The target is an HPt domain-containing protein from Arthrobacter.

Target sequence: MSDRRISLSLVSVGTLRELSNQMGPDVCRQFVGNYMEMWDGRYSKLVSTLHMQDYPAALDVVLSIKISSHMAGADRLAKLAQHAEQLVHKQDQGGLVSMLESFRKCGEDTLHQLEQALPNV

Starting minibinder sequence: EPPVVIEVHQVFLDEVRGQYIVVFRPKGDDKPRWATVPRRPGEPVVDARVRIDGEERTARVDLRRQ

Predicted complex (target, then binder):
């Protein structure tokens, strides 16, 4: 049996519960659903803006990932975005491109954990 | 008082309550905030009241942000 604790640690349930208390559980679930819906587009835009070396657009995407992930309790994805933000400021193309697989995998794992958390928010 | 400059990072419509939910940050601040903005026909950019660190401020919000 694989150890699923690592996968479940990508999302802070406490953060989501606090958000649910503030906005109401129905609105919180809509926020998380919208956040999950946006992921493929955000990842695709990150890839395309980096390939075009459009660092202002890449920064916008990275900040959107960071801020929305912090709010959703997706702490590891938020930390990846924070690291990418630093690299965008340095225009470190090689470093940014090397992070893309980490973003893809962490994003997919984060969405999976959010799907598991949604019924209980 | 002057409007605060914010960056909008996520907007979605709560159809049940007829309001937009706006996720944003004040410029230069990484702490996420959120606000509700009443849905009004034909206004993609609006002045909204938002709460930042216990204070209500006015901010310009582009509701077309996804």
């Amino acid at each position: 049996m694989s150890d699923r604790r690592i996968s479940l640690s990508l999302v802070s349930v406490g953060t989501l519960r606090e958000l649910s208390n503030q906005m109401g559980p129905d609105v919180c679930r809509q926020f998380v659903g919208n956040y999950m819906e946006m992921w493929d587009g955000r990842y695709s835009k990150l890839v395309s803006t980096l390939h075009m070396q459009d660092y202002p657009a890449a920064l916008d995407v990275v900040l959107s990932i960071k801020i929305s992930s912090h709010m959703a309790g997706a702490d590891r994805l938020a930390k990846l975005a924070q690291h990418a933000e630093q690299l965008v400021h340095k225009q470190d193309q090689g470093g940014l491109v090397s992070m893309l697989e980490s973003f893809r995998k962490c994003g997919e794992d984060t969405l999976h954990q959010l799907e598991q958390a949604l019924p209980n928010v | 008082e002057p409007p605060v400059v914010i960056e909008v990072h996520q907007v979605f419509l709560d159809e049940v309550r007829g309001q937009y939910i706006v996720v944003f940050r004040p410029k230069g601040d990484d702490k996420p905030r959120w606000a509700t903005v009443p849905r009004r026909p034909g206004e993609p950019v609006v002045d909204a009241r938002v709460r930042i660190d216990g204070e209500e401020r006015t901010a310009r919000v582009d509701l077309r942000r996804q």

All structures and effects on binding described here are computed predictions, and none has been measured.

The first mutant, V23I, scores level with the starting design and is not kept. The binder's V23 sits on the second strand, against the target's F31 and M71. Isoleucine reaches the same partners, so this hydrophobic patch appears to accommodate an extra methyl group without rewarding it.

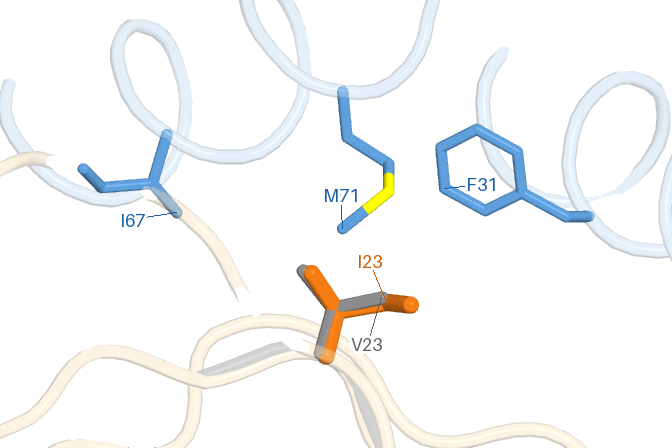
V23I beside the target's F31, I67 and M71, with the old side chain in gray, the new one in orange and target residues in blue. Only one of the repeated predictions is pictured each time, with dashes for its possible hydrogen bonds; the description keeps to bonds found in a majority of the models.

With P26V, predicted affinity rises, and this mutant becomes the best design so far. Neither proline nor valine makes a lasting contact with the target from this binder loop, so the contacts do not explain the gain. Freeing the backbone from the proline ring may help the loop settle.

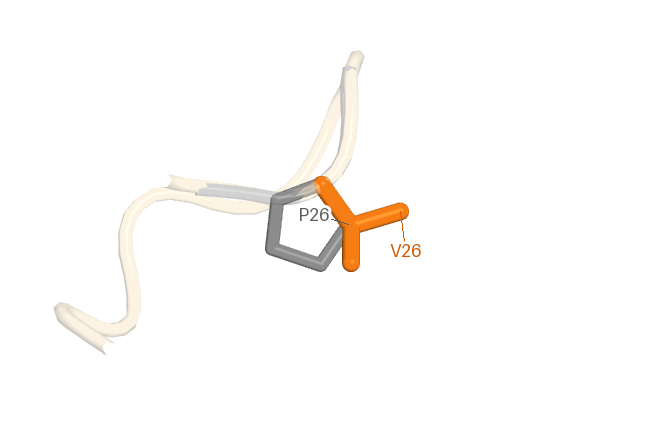
P26V, with no target residue near enough to be drawn.

D30A scores far below the best design so far. The binder's loop residue D30 forms a salt bridge with the target's K66, whereas alanine only grazes the target's I67. The edit does remove a negative charge from beside the target's E85, but the bridge seems to be worth more than that relief. Distant polar contacts also disappear, from the binder's D14, R17 and R65 to the target's Q30, D26 and S64, respectively.

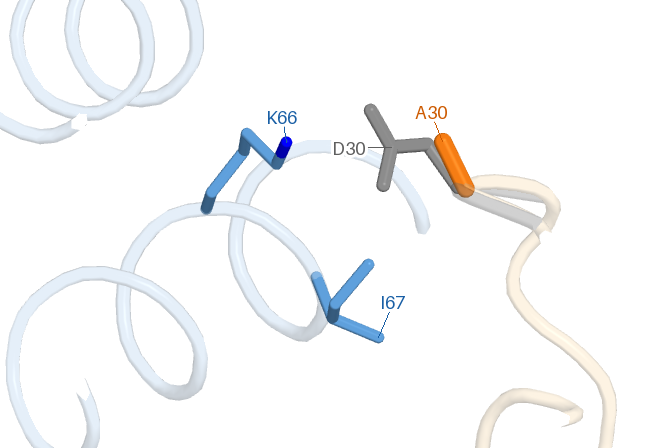
D30A with the target's K66 and I67.

V23I, now made in the design carrying P26V, leaves predicted affinity essentially unchanged and is set aside. Isoleucine again rests on the target's F31 and M71. The hydrogen bond from the binder's D14 to the target's Q30 is lost at no evident cost, which suggests that it contributes little.

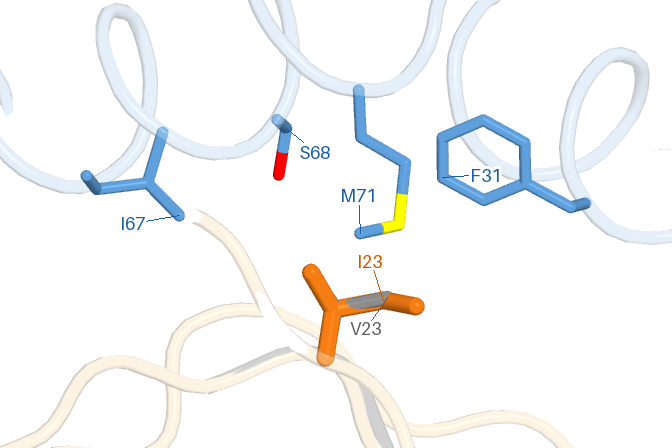
V23I with the target's F31, I67, S68 and M71.

I21V performs about as well in silico as the best design so far, which stays in place. On the binder's second strand, I21 lies against the target's V27, while the shorter valine only brushes V27 and M23. Close packing here appears to be dispensable.

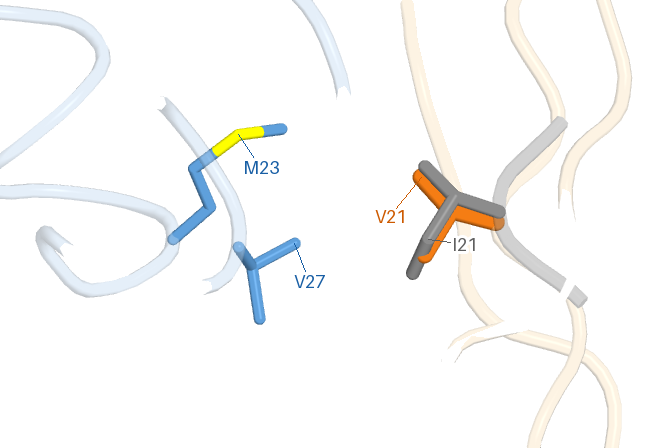
I21V near the target's M23 and V27.

The combination of R17H, P32Y and W34N sharply underperforms in silico, and the mutant cannot be placed on the target with confidence. In the binder, R17 had paired with the target's D26, P32 had rested on its H70 and M71, and W34 had covered its Q22, M23 and M71. Histidine is mostly uncharged, tyrosine is much bulkier than proline, and asparagine lacks tryptophan's broad nonpolar face. Any of these differences could be responsible.

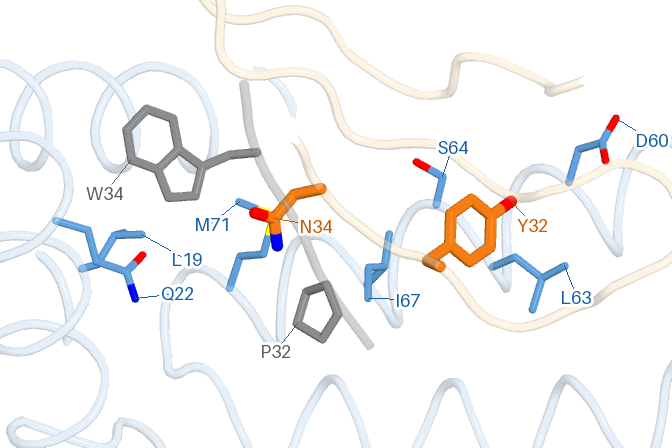
W34N and P32Y, with target residues including Q22, I67 and M71.

Predicted affinity falls steeply with L13N, R17K and F24E, and no reliable binding geometry emerges. Lysine keeps the charge with which the binder's R17 meets the target's D26, though it lacks arginine's forked hydrogen-bonding group. The binder's L13 and F24 make only glancing contact with the target's Q30 and I67. Polar replacements for these hydrophobic strand residues might weaken the binder's own fold, but their effects cannot be separated from that of R17K.

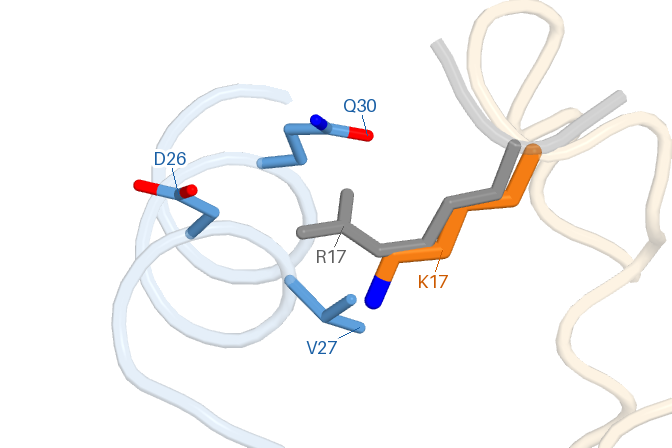
R17K with the target's D26, V27 and Q30.

A mutant carrying E7A, P32I and R65E scores far below the best design so far, with its position on the target uncertain. The binder's E7 had been marginal, just reaching the target's L63, but P32 had sat against the target's H70 and M71. The binder's loop residue R65 had made a salt bridge to the target's D60 and a hydrogen bond to its S64. Reversing that charge is a plausible cause, as is losing the compact proline ring.

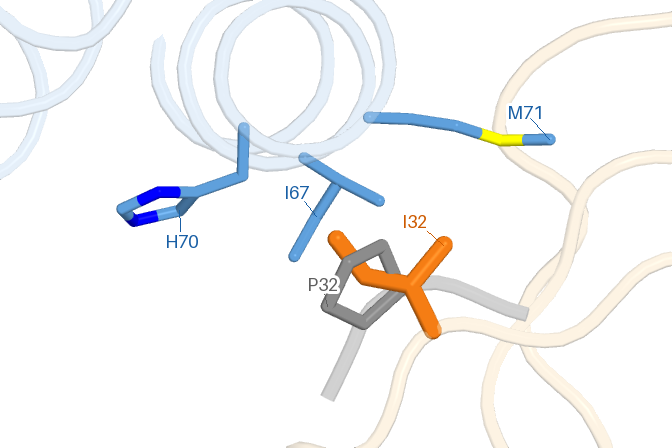
P32I with the target's I67, H70 and M71.

F12Y lowers predicted affinity and is discarded. On the binder's first strand, F12 nestles against the target's Q30, F31 and N34. Tyrosine keeps this packing and adds a hydrogen bond to Q30, but the binder's D14 loses its own bond to Q30, and its R17 loses the salt bridge to the target's D26. The hydroxyl may disturb the neighbouring polar contacts, showing that a new hydrogen bond need not be a net gain.

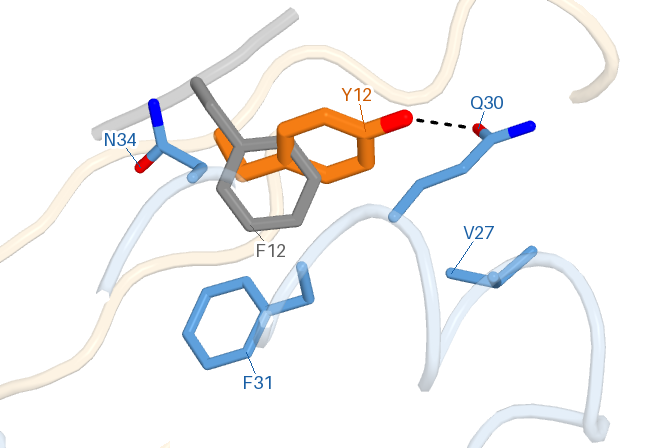
F12Y among the target's V27, Q30, F31 and N34.

Together, L13S, V23L and P32V underperform by a wide margin in silico, leaving no dependable model of the complex. The binder's L13 had only skimmed the target's Q30, while V23 and P32 had both leaned on the target's M71. Leucine branches differently from the valine and isoleucine accepted at position 23, and valine at position 32 lacks proline's hold on the backbone. Either could spoil the fit, and serine could destabilize the first strand.

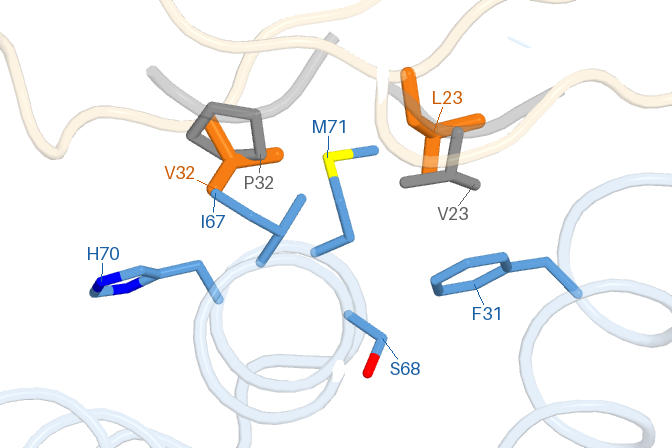
V23L and P32V with the target's F31, I67, S68, H70 and M71.

For V23A alone, the fall in predicted affinity is large. Alanine scarcely reaches the target's F31 and M71, against which valine had packed. The binder's I21 now meets F31 and its W34 meets the target's L19, but polar contacts from its Q10, D14 and R17 are lost. Since isoleucine is neutral here, the position seems to need at least valine's bulk to fill the space and keep the surrounding contacts aligned.

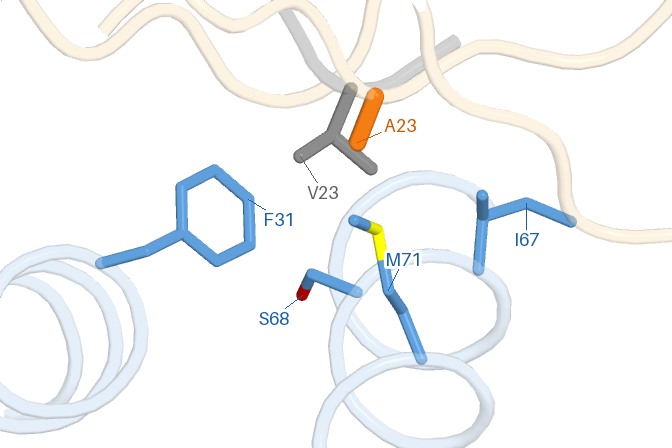
V23A with the target's F31, I67, S68 and M71.

The mutant combining V16K, I21V and R33Y outperforms the best design so far in silico and takes its place, with all three edits carried forward. The new loop lysine comes just within reach of the target's acidic D26, and V21 sits lightly against its M23 and V27. On the third strand, Y33 gives up arginine's faint contact with the target's M71. Elsewhere, the binder's R25 gains packing on the target's L63, and contact with the target's I67 passes from the binder's H9 to its P32. The binder's W34 loses its hydrogen bond to the target's Q22. I21V was neutral alone, so the other edits or the combination probably account for the gain, although no strong new contact at the edited sites explains it.

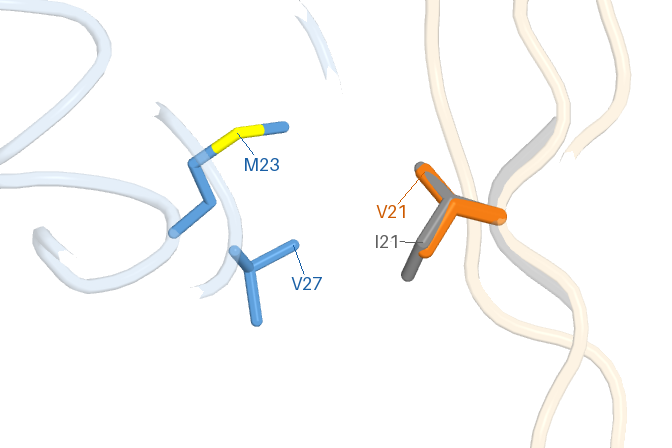
I21V beside the target's M23 and V27.

W34Y makes no appreciable difference to predicted affinity, and tryptophan is retained. From the binder's third strand, W34 lies across the target's Q22, M23 and M71. Tyrosine still covers both methionines and trades packing on Q22 for a hydrogen bond to its backbone. A smaller aromatic ring appears to be sufficient.

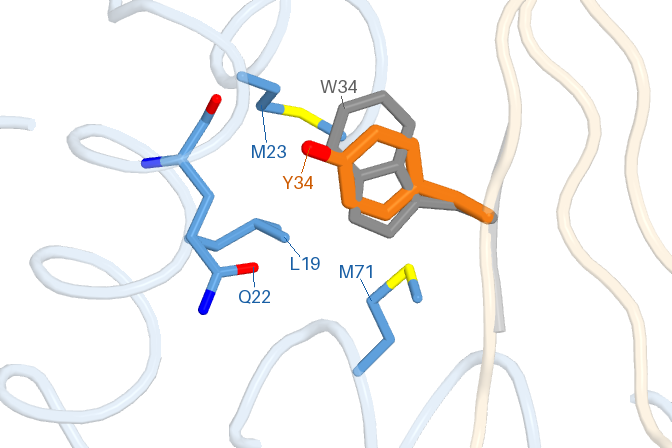
W34Y with the target's L19, Q22, M23 and M71.

With F12Q, R17Y and P32H, the binder scores far below the best design so far and has no convincing placement. Glutamine removes the ring that lay against the target's Q30, F31 and N34, and tyrosine cannot form a salt bridge with its D26. Histidine puts a larger, polar group where proline met the target's I67, H70 and M71. The loss cannot be assigned to any one edit.

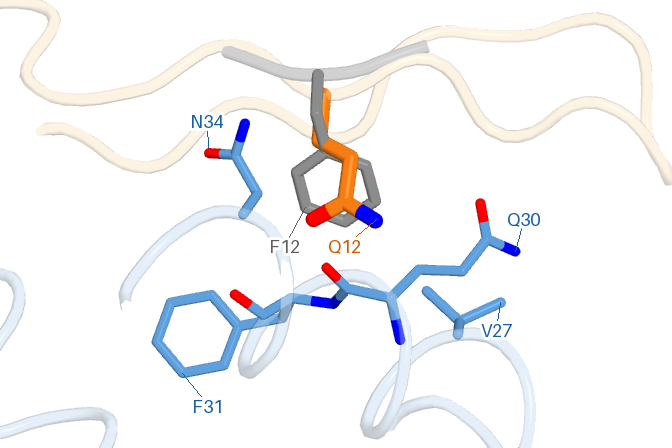
F12Q, with the mutant overlaid on the earlier design's pose, beside the target's V27, Q30, F31 and N34.

V11I, F24Y and R65E together bring a steep drop in predicted affinity. The first two are conservative strand edits at the margin of the interface: I11 loses a slight contact with the target's N34, and Y24 grazes its I67 as phenylalanine did. E65 keeps neither the salt bridge to the target's D60 nor the hydrogen bond to its S64. The binder's H9 also loses contacts with the target's L63 and S64, and the binder's acidic E7 ends up near D60. The charge reversal is the likeliest cause, though it is not tested alone.

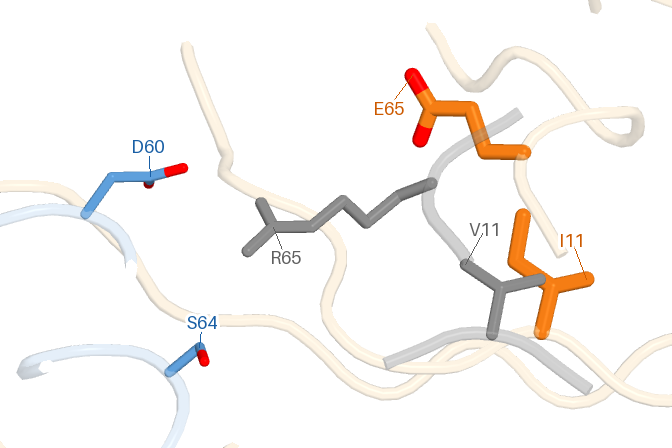
R65E and V11I, with the target's D60 and S64.

The mutant with F24L, R65Y and Q66D underperforms heavily in silico, and how it would sit on the target is unresolved. The binder's F24 and Q66 had only light contact with the target's I67 and M38. Tyrosine at position 65 removes the positive partner of the target's D60, while the adjacent aspartate adds negative charge. This fits a need for arginine there, without isolating it.

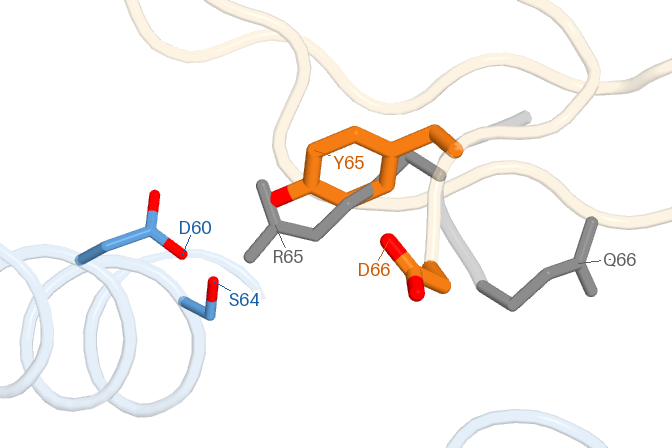
R65Y and Q66D, with the mutant overlaid on the earlier design's pose, near the target's D60 and S64.

Predicted affinity falls a long way with Q10L, V21I and F24S. From the binder's first strand, Q10 hydrogen-bonds to the target's N34 and S68 and to the backbone of its F31. Leucine still packs against the target's F31 and M38 but can make none of those bonds. I21 restores packing on the target's V27, at a position where both residues have been acceptable, and S24 still skims its I67. Losing the glutamine amide is a likely cause, although removing the ring at position 24 may also unsettle the binder.

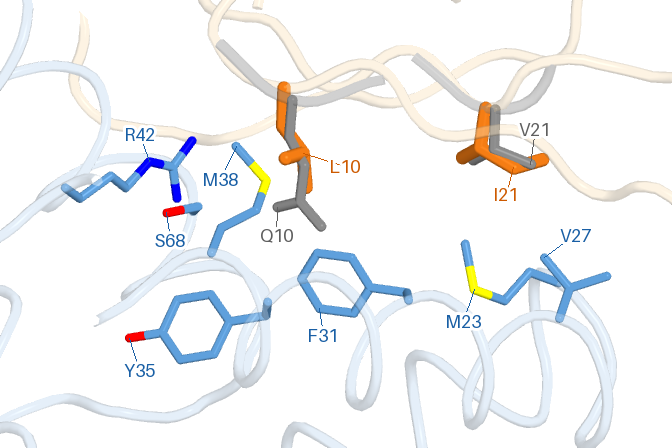
Q10L and V21I, with target residues including V27, F31, M38 and S68.

D29G, W34F and R60E yield a mutant that scores on a par with the best design so far, and they are not adopted. The binder's positions 29 and 60 have no persistent target contact before or after. F34 covers the target's Q22, M23 and M71 and also reaches its L19, again suggesting that the aromatic face matters more than the particular ring.

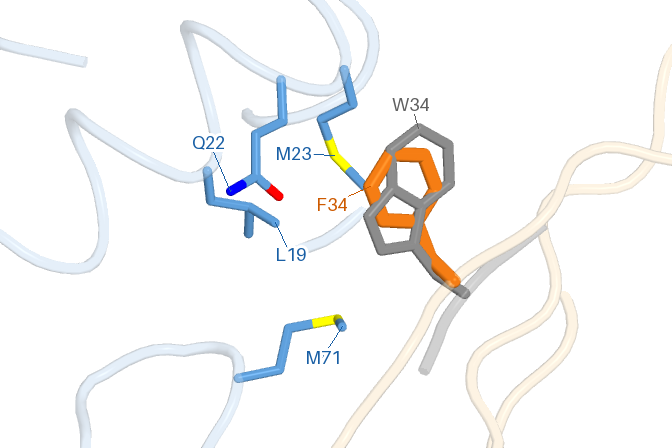
W34F with the target's L19, Q22, M23 and M71.

The best design overall carries V16K, I21V, P26V and R33Y. It scores above the starting design, and its interface is modelled with confidence.

Final sequence: EPPVVIEVHQVFLDEKRGQYVVVFRVKGDDKPYWATVPRRPGEPVVDARVRIDGEERTARVDLRRQ

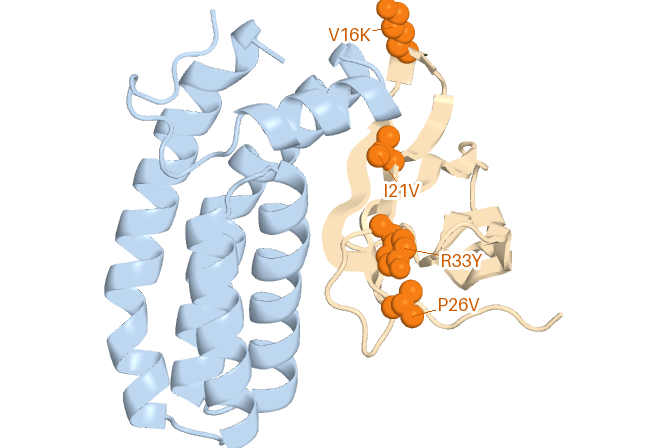
The final complex, with the target in pale blue, the binder in pale orange and side chains that differ from the start as orange spheres.

Against this helical target, the predictions favor a binder that presents hydrophobic side chains to the target's F31 and M71. Binder position 23 needs valine or isoleucine, position 12 does better with phenylalanine than tyrosine, and position 34 accepts tryptophan, tyrosine or phenylalanine. Proline seems the safest choice at position 32, against the target's I67, H70 and M71, although it was only ever replaced alongside other edits.

The predictions also favor keeping the polar contacts around this core. The clearest case is the binder's D30 opposite the target's K66. Combined edits suggest retaining the binder's R17 opposite the target's D26, its R65 opposite the target's D60, and its Q10 for hydrogen bonds to the target's F31 backbone, N34 and S68. The binder's H9, reaching the target's R42, L63 and S64, and its R25, lying on the target's L63 and I67, complete the interface but were never varied. The changes to avoid are shrinking position 23 to alanine, removing or reversing salt-bridge charges, and probably placing polar residues at binder positions 13 and 24. The predicted gains came from edits at or beyond the rim of the interface, with its central side chains left in place.